User: How can a nanobody grip a patch that mixes aromatic and methionine side chains with exposed backbone and charged loops? The target is an iron chaperone from Enterococcus.

Target sequence: MDAYLHAQPLARQEILTKVRQLIRQGAPEAIEKISYGMPTFWQGENVVHFANFKHHLGFYPTPEAISHFANQLTDYKTSKGAVQFPYSQAIPYELIGDITRWKVAQMEKK

Starting nanobody: QVQLQESGGGLVQAGGSLRLSCAASGNTDDLAIMGWYRQAPGKEREFVAAIDYDGATEYADSVKGRFTISRDNAKNTVYLQMNSLKPEDTAVYYCASDSERYWGQGTQVTVSS

Predicted structure:
């Protein structure tokens, strides 16, 4: 996780560090790892992934999370299991945390 | 359940090219990210490339500029175009999906010097 963040452009590192912190707060028992070359939070299975791209933050909380939060994601490009948060807009840190907490709650119901 | 089937491996001389395919079938509802990993004999499996549903890509540093990942969402298929192959690219190449829960059986790529 640290190596990935430090390899990113300096202008992105502050945003990505804050995203990491908000996801960790929402998944406090999850382990940080790299999957698909992307930062990943794992708690018995993958909780979420995120990645820095040139013009957006990629966030991958699964299709169920995208469907559940659809009304709060209307301003963003979404697809199966993914949402793009453009850097031209403020990154919705609280929403990222909310989605993460919801995802963990779904996983713990198993 | 997702089934992944790799194809396109083979023997090629250094400097050559191969194109791998990975077709997904079964419950394909969560194919947000698909990717390629490889494992050489006696080594740990390592990340090669990944692509999301919208075409955003990640590459391992060792393959950047030589390999290109792409996907055809209508066919649920991911491709790996491998150019300028080197002997160190020799490995079994695996397709992965669904947060790395599902893996293909692998396809052998052998690059001779």
């Amino acid at each position: 996780m640290d190596a990935y963040l430090h390899a990113q452009p300096l202008a992105r590192q502050e945003i990505l560090t804050k995203v990491r912190q908000l996801i960790r707060q929402g998944a406090p028992e999850a382990i940080e790892k790299i999957s698909y070359g992307m930062p990943t939070f794992w708690q018995g299975e993958n909780v979420v992934h995120f990645a820095n791209f040139k013009h957006h933050l990629g966030f991958y909380p699964t299709p169920e999370a995208i469907s559940h939060f659809a009304n709060q994601l209307t301003d963003y490009k979404t697809s199966k299991g993914a949402v793009q948060f453009p850097y031209s807009q403020a990154i919705p840190y609280e929403l990222i945390g909310d989605i993460t907490r919801w995802k963990v709650a779904q996983m713990e119901k198993k | 359940q997702v089934q992944l089937q790799e194809s396109g491996g083979g023997l090629v001389q250094a400097g050559g090219s191969l194109r791998l395919s990975c077709a997904a079938s079964g419950n394909t509802d969560d194919l947000a990210i698909m990717g390629w990993y490889r494992q050489a004999p006696g080594k740990e499996r390592e990340f090669v490339a990944a692509i999301d549903y919208d075409g955003a890509t990640e590459y391992a540093d060792s393959v950047k500029g030589r390999f290109t990942i792409s996907r055809d969402n209508a066919k649920n298929t991911v491709y790996l175009q491998m150019n300028s192959l080197k002997p160190e690219d020799t490995a079994v190449y695996y397709c992965a999906s669904d947060s790395e829960r599902y893996w293909g059986q692998g396809t052998q790529v052998t690059v001779s010097s």

Advisor: It has to cover the greasy surfaces while finding partners for the polar groups it buries. Every structure and effect here is computed by structure prediction, and none is measured. Numbering runs sequentially along each chain, without an antibody scheme. Each mutant is compared with the reference, the best design so far.

User: In CDR2, binder E58 rests against target M38. True or false: E58V is predicted to outperform the starting design.

Advisor: True, by a wide margin, and it becomes the reference. Valine keeps target M38 and adds G37 and F53. This nonpolar patch probably suits a compact hydrocarbon better than a carboxylate, which is costly to strip of water.

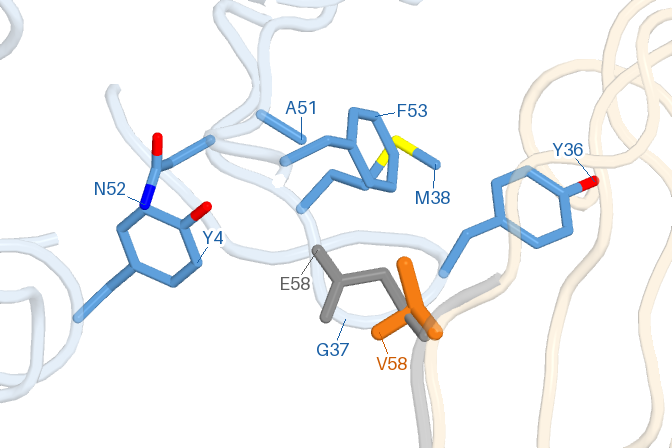
E58V beside target G37, M38 and F53, with the old side chain gray, the new one orange and target residues blue. Dashes in these pictures mark polar contacts in a single prediction; some don't hold up in repeat predictions, and the text doesn't count them.

User: Binder A50, also in CDR2, lies against target Y36. How does A50H affect the predicted favourability of binding?

Advisor: It drops sharply, so alanine stays. The mutant has no reliably predicted pose, leaving its contacts unknown. An imidazole ring may simply be too large for the space.

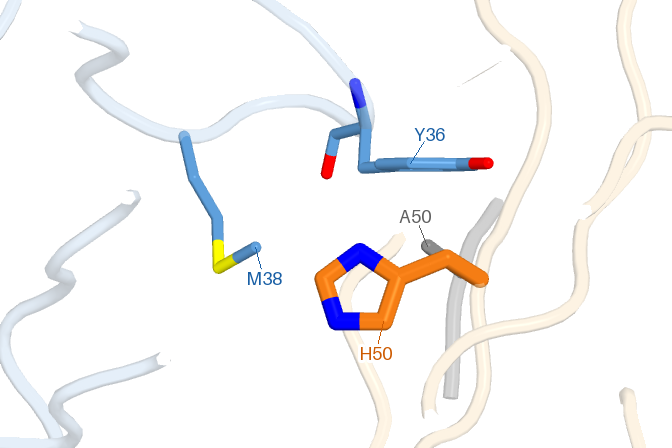
A50H with target Y36 and M38.

User: Binder G35 in CDR1 only grazes target Y36. My colleague expects G35V to bind more poorly. Is that so?

Advisor: Yes, the prediction is far poorer. Valine does contact target Y36, but binder I33 loses its packing with target Y36 and H49, and binder Y37 loses its hydrogen bond to the target Y36 backbone. Glycine seems to leave room that the tyrosine needs.

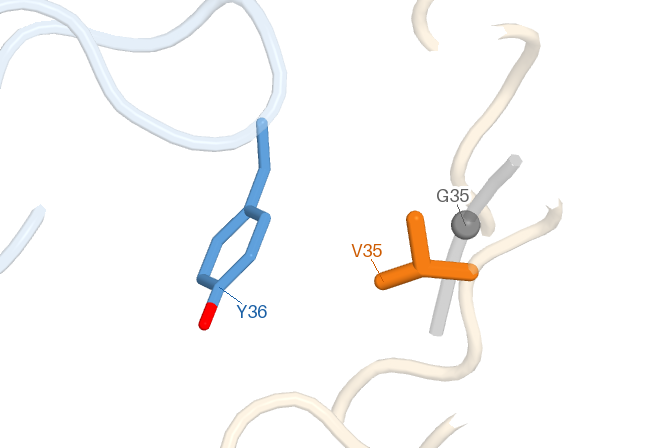
G35V with target Y36.

User: Binder I33 in CDR1 nestles among target Y36, M38, H49 and Y60. Is I33R predicted to attach better?

Advisor: No, much less well, and no dependable pose emerges. A long, charged side chain is probably hard to accommodate in this largely aromatic cluster.

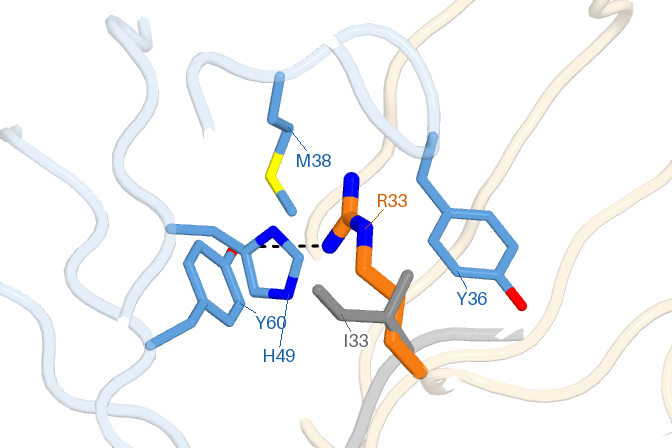
I33R with target Y36, M38, H49 and Y60.

User: Binder D52 in CDR2 touches target Y60 and hydrogen-bonds to it. Does D52S bind less well in the model?

Advisor: Yes, far less well. Serine still touches target Y60, but the hydrogen bond is gone, and contacts shift around target S79 to G81. The carboxylate likely supplies an acceptor that the shorter serine cannot match.

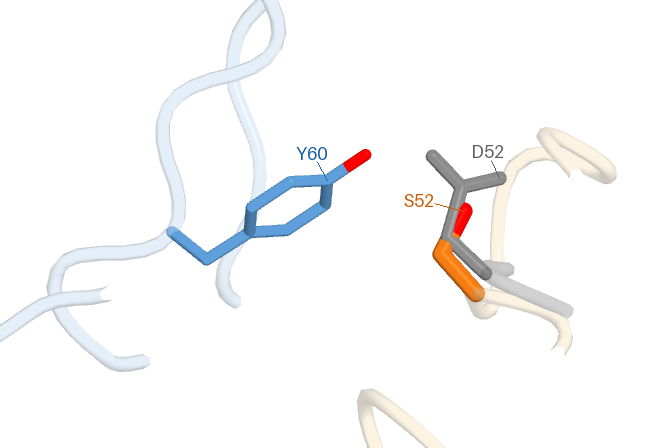
D52S with target Y60.

User: Returning to binder A50 against target Y36, is A50Q expected to bind less well than the reference?

Advisor: Yes, it is predicted to bind much more weakly. Glutamine still meets target Y36, but binder I33 comes away from target M38 and H49. Together with histidine, this suggests that the position has little room for a larger, polar side chain.

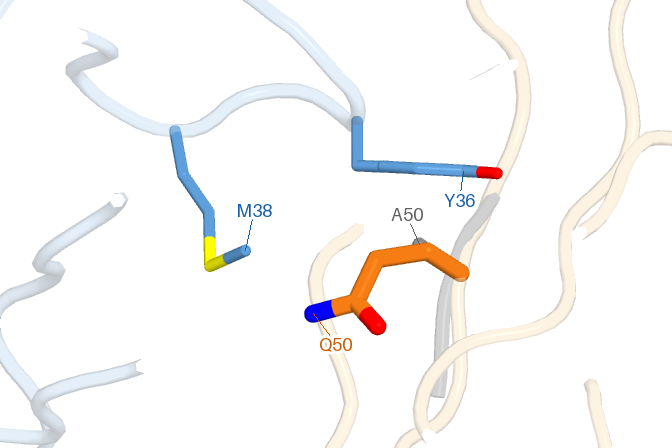
A50Q with target Y36 and M38.

User: In CDR3, binder E100 contacts target S35 and Y36, with a backbone hydrogen bond to the latter. True or false: E100V is predicted to outperform the reference.

Advisor: False, the two roughly tie, and glutamate stays. Valine makes no lasting contact with the target, so the glutamate's interactions may bring little net benefit here.

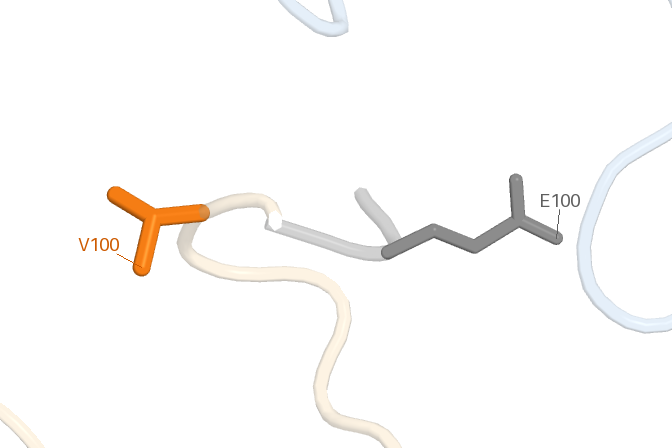
E100V, with the old binder overlaid on the new pose and no target residue near enough to draw.

User: Binder D29 in CDR1 just brushes target P63 and K80. What does D29K do to the computed favourability of binding?

Advisor: It goes down. Lysine brushes the same residues, and binder Y53 gains contact with target K80, so the contacts don't explain the decline. Giving up a negative charge near target K80 might contribute.

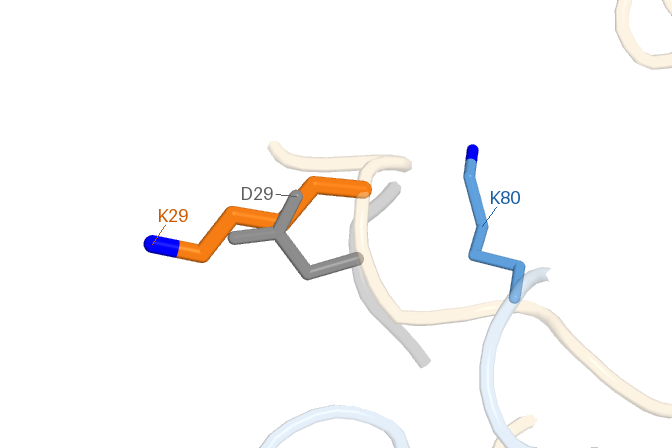
D29K with target K80.

User: Binder S99 in CDR3 touches target N46 and makes backbone hydrogen bonds to target Y36 and N46. Is my colleague right that S99E is expected to bind more poorly?

Advisor: No, it is predicted to bind more strongly, and it joins E58V in the reference. Glutamate keeps the backbone bonds, adds hydrogen bonds to target N46 and H49, and reaches T62. Its length and acceptor oxygens probably suit these donors. Binder D29, A32 and Y53 also settle against target K80.

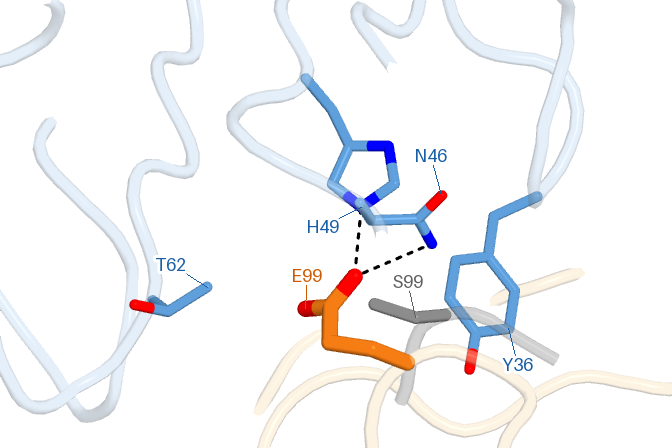
S99E with target Y36, N46, H49 and T62.

User: Binder D52 still hydrogen-bonds to target Y60. With D52F, is the nanobody expected to attach better?

Advisor: No, far less well. The ring lies against target M38 and Y60 but cannot make that bond, and binder E99 loses its backbone bond to target Y36. Since both serine and phenylalanine give up the bond to target Y60, it probably matters more than extra packing.

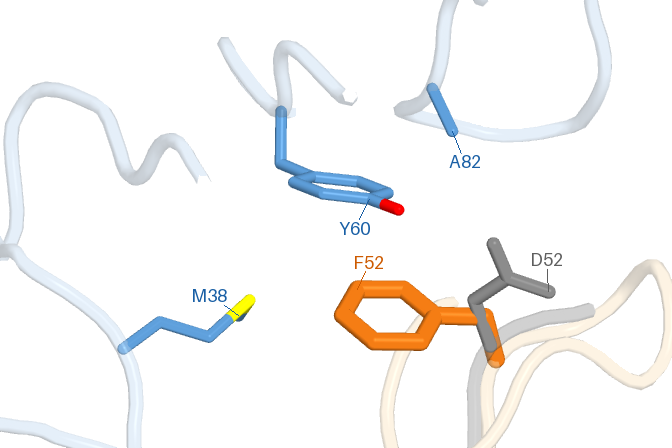
D52F with target M38, Y60 and A82.

User: Binder D30 in CDR1 now only skims target P63. Is D30P predicted to bind less well?

Advisor: No, about as well, and the reference is unchanged. Proline skims target P63 and K80. This edge of the interface apparently tolerates a stiffer backbone and the loss of a charge.

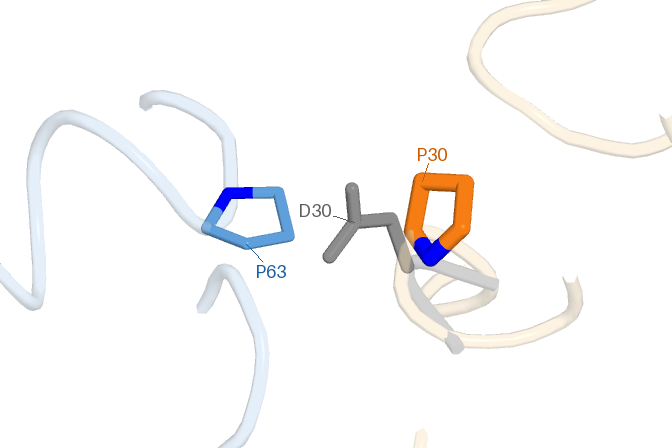
D30P with target P63.

User: Binder D29 now has a backbone hydrogen bond to target K80. Would one anticipate a drop in predicted binding with D29I?

Advisor: Yes, the predicted drop is large. Isoleucine has no persistent target contact, and binder A32 also leaves target K80. With lysine unfavourable too, aspartate may help through its charge or by shaping the loop.

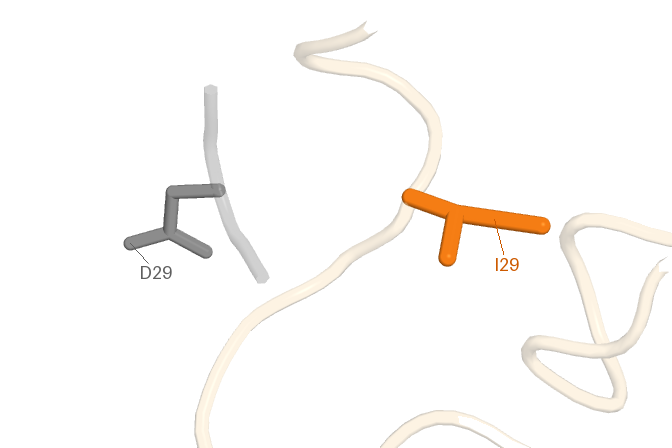
D29I, with the old binder superimposed on the new pose and no target residue close enough to show.

User: Back at binder D30, lightly touching target P63, true or false: D30E is predicted to outperform the reference.

Advisor: False, they are about level, so aspartate stays. Glutamate makes only glancing contact with target P63 and E64, consistent with a position that contributes little.

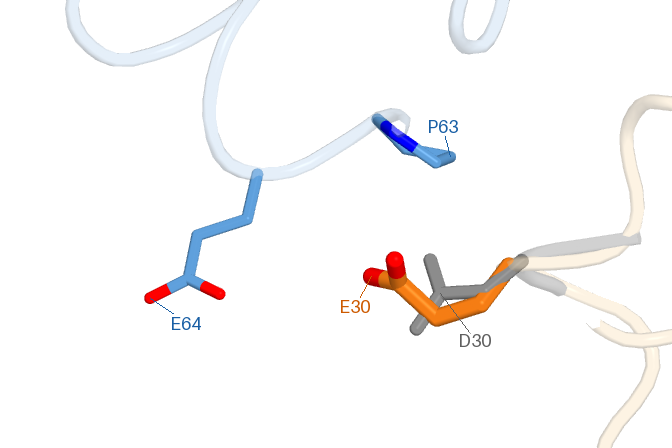
D30E with target P63 and E64.

User: Binder D54 in CDR2 forms a salt bridge with target K77 and touches S79. How does D54S affect the predicted favourability of binding?

Advisor: It goes up, and the substitution is carried forward with E58V/S99E. Serine gives up the bridge and only grazes target S79 and Q84, while binder E100 gains a salt bridge to target K33. The local contacts don't explain the gain; perhaps the old bridge did not repay the cost of desolvating the aspartate.

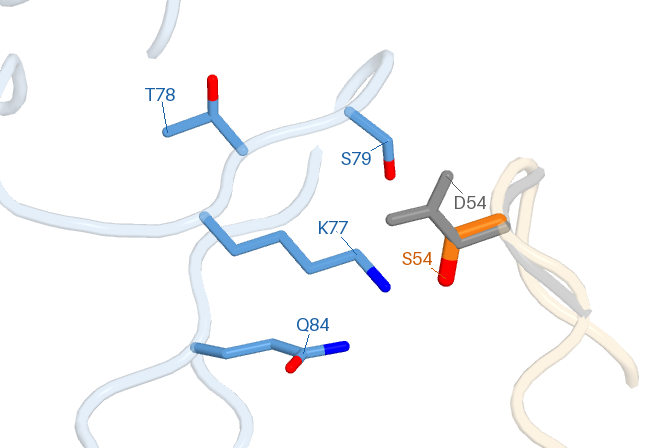
D54S with target K77, T78, S79 and Q84.

User: Binder Y53 in CDR2 leans on target S79 and K80. My colleague expects Y53Q to bind more poorly. Do you agree?

Advisor: Yes, the prediction sides with your colleague. Glutamine keeps target S79 but loses K80, and binder A32 loses that lysine as well. The aromatic ring likely offers a broader surface for the lysine's hydrocarbon stretch.

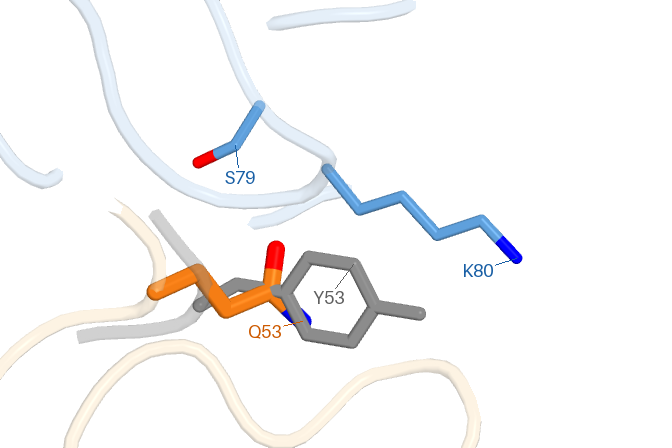
Y53Q with target S79 and K80.

User: Binder G35 still makes only faint contact with target Y36. Is G35L modelled to attach better?

Advisor: No, much less well. Leucine meets target Y36, but binder A50 loses contact with that residue and binder Y37 loses the bond to its backbone. Binder E99 also ends up near the like-charged target E45. As with valine, added bulk seems to unseat the tyrosine.

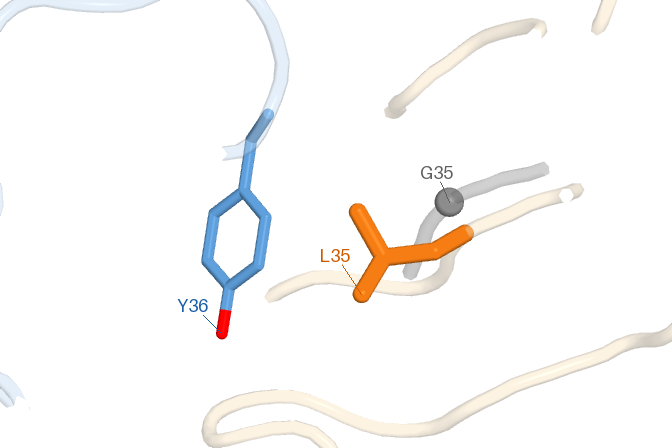
G35L with target Y36.

User: Again taking binder Y53, against target S79 and K80, does Y53N bind less well in the prediction?

Advisor: Yes, far less well. Asparagine hydrogen-bonds to target S79 and the K80 backbone, but the ring's packing is lost, as is binder A32's contact with target K80. Both amides suggest that surface coverage counts for more here than polar bonding.

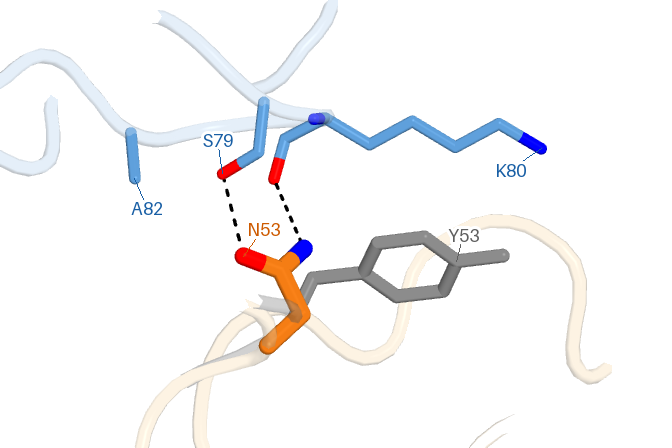
Y53N with target S79, K80 and A82.

User: Binder E99 hydrogen-bonds to target N46, H49 and, through the backbone, Y36, and it touches target T62. Is E99R expected to bind less well than the reference?

Advisor: Yes, its computed binding is much weaker. Arginine gains a salt bridge to target E45, but of those hydrogen bonds it keeps only the backbone one to N46, and it approaches the positive target K103. The site appears to prefer an acceptor with glutamate's reach.

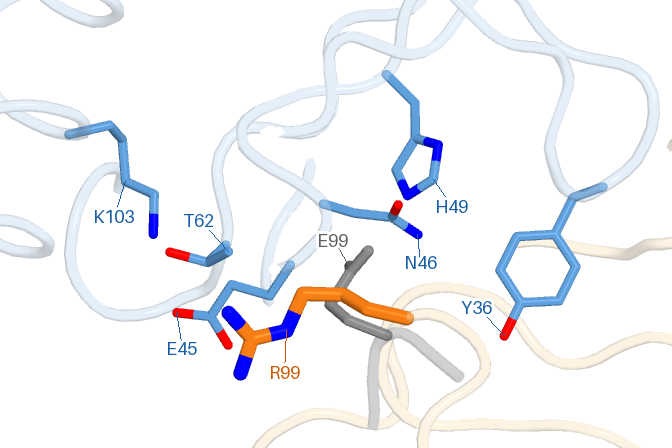
E99R with target Y36, E45, N46, H49, T62 and K103.

User: Which design comes out best, and what does this target want from a binder?

Advisor: The best is D54S/E58V/S99E, predicted to bind far better than the start, with a confidently modelled interface.

Final sequence: QVQLQESGGGLVQAGGSLRLSCAASGNTDDLAIMGWYRQAPGKEREFVAAIDYSGATVYADSVKGRFTISRDNAKNTVYLQMNSLKPEDTAVYYCASDEERYWGQGTQVTVSS

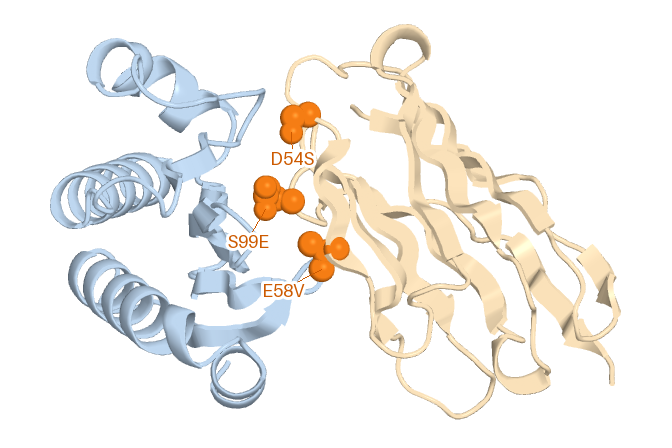
The final complex, with the target pale blue, the binder pale orange and side chains that differ from the start as orange spheres.

The predictions favor a close fit around target Y36, made by binder I33, Y37, F47 and A50, with G35 leaving room. Binder Y37 and F47 are untested, but enlarging position 35 or 50, or putting arginine at 33, is heavily penalized. Next to this core, they favor a compact hydrophobic residue at binder 58 for target G37, M38 and F53.

They also favor well-placed carboxylates on the binder: D52 for target Y60, and E99 for target N46 and H49. For the loop around target K80, they prefer aspartate at binder 29, an aromatic ring at 53 and a small, neutral serine at 54. Binder positions 30 and 100 tolerate the substitutions tried. Avoid positive charge at binder 29 or 99, and avoid chasing a salt bridge or extra contact at the expense of the surrounding fit.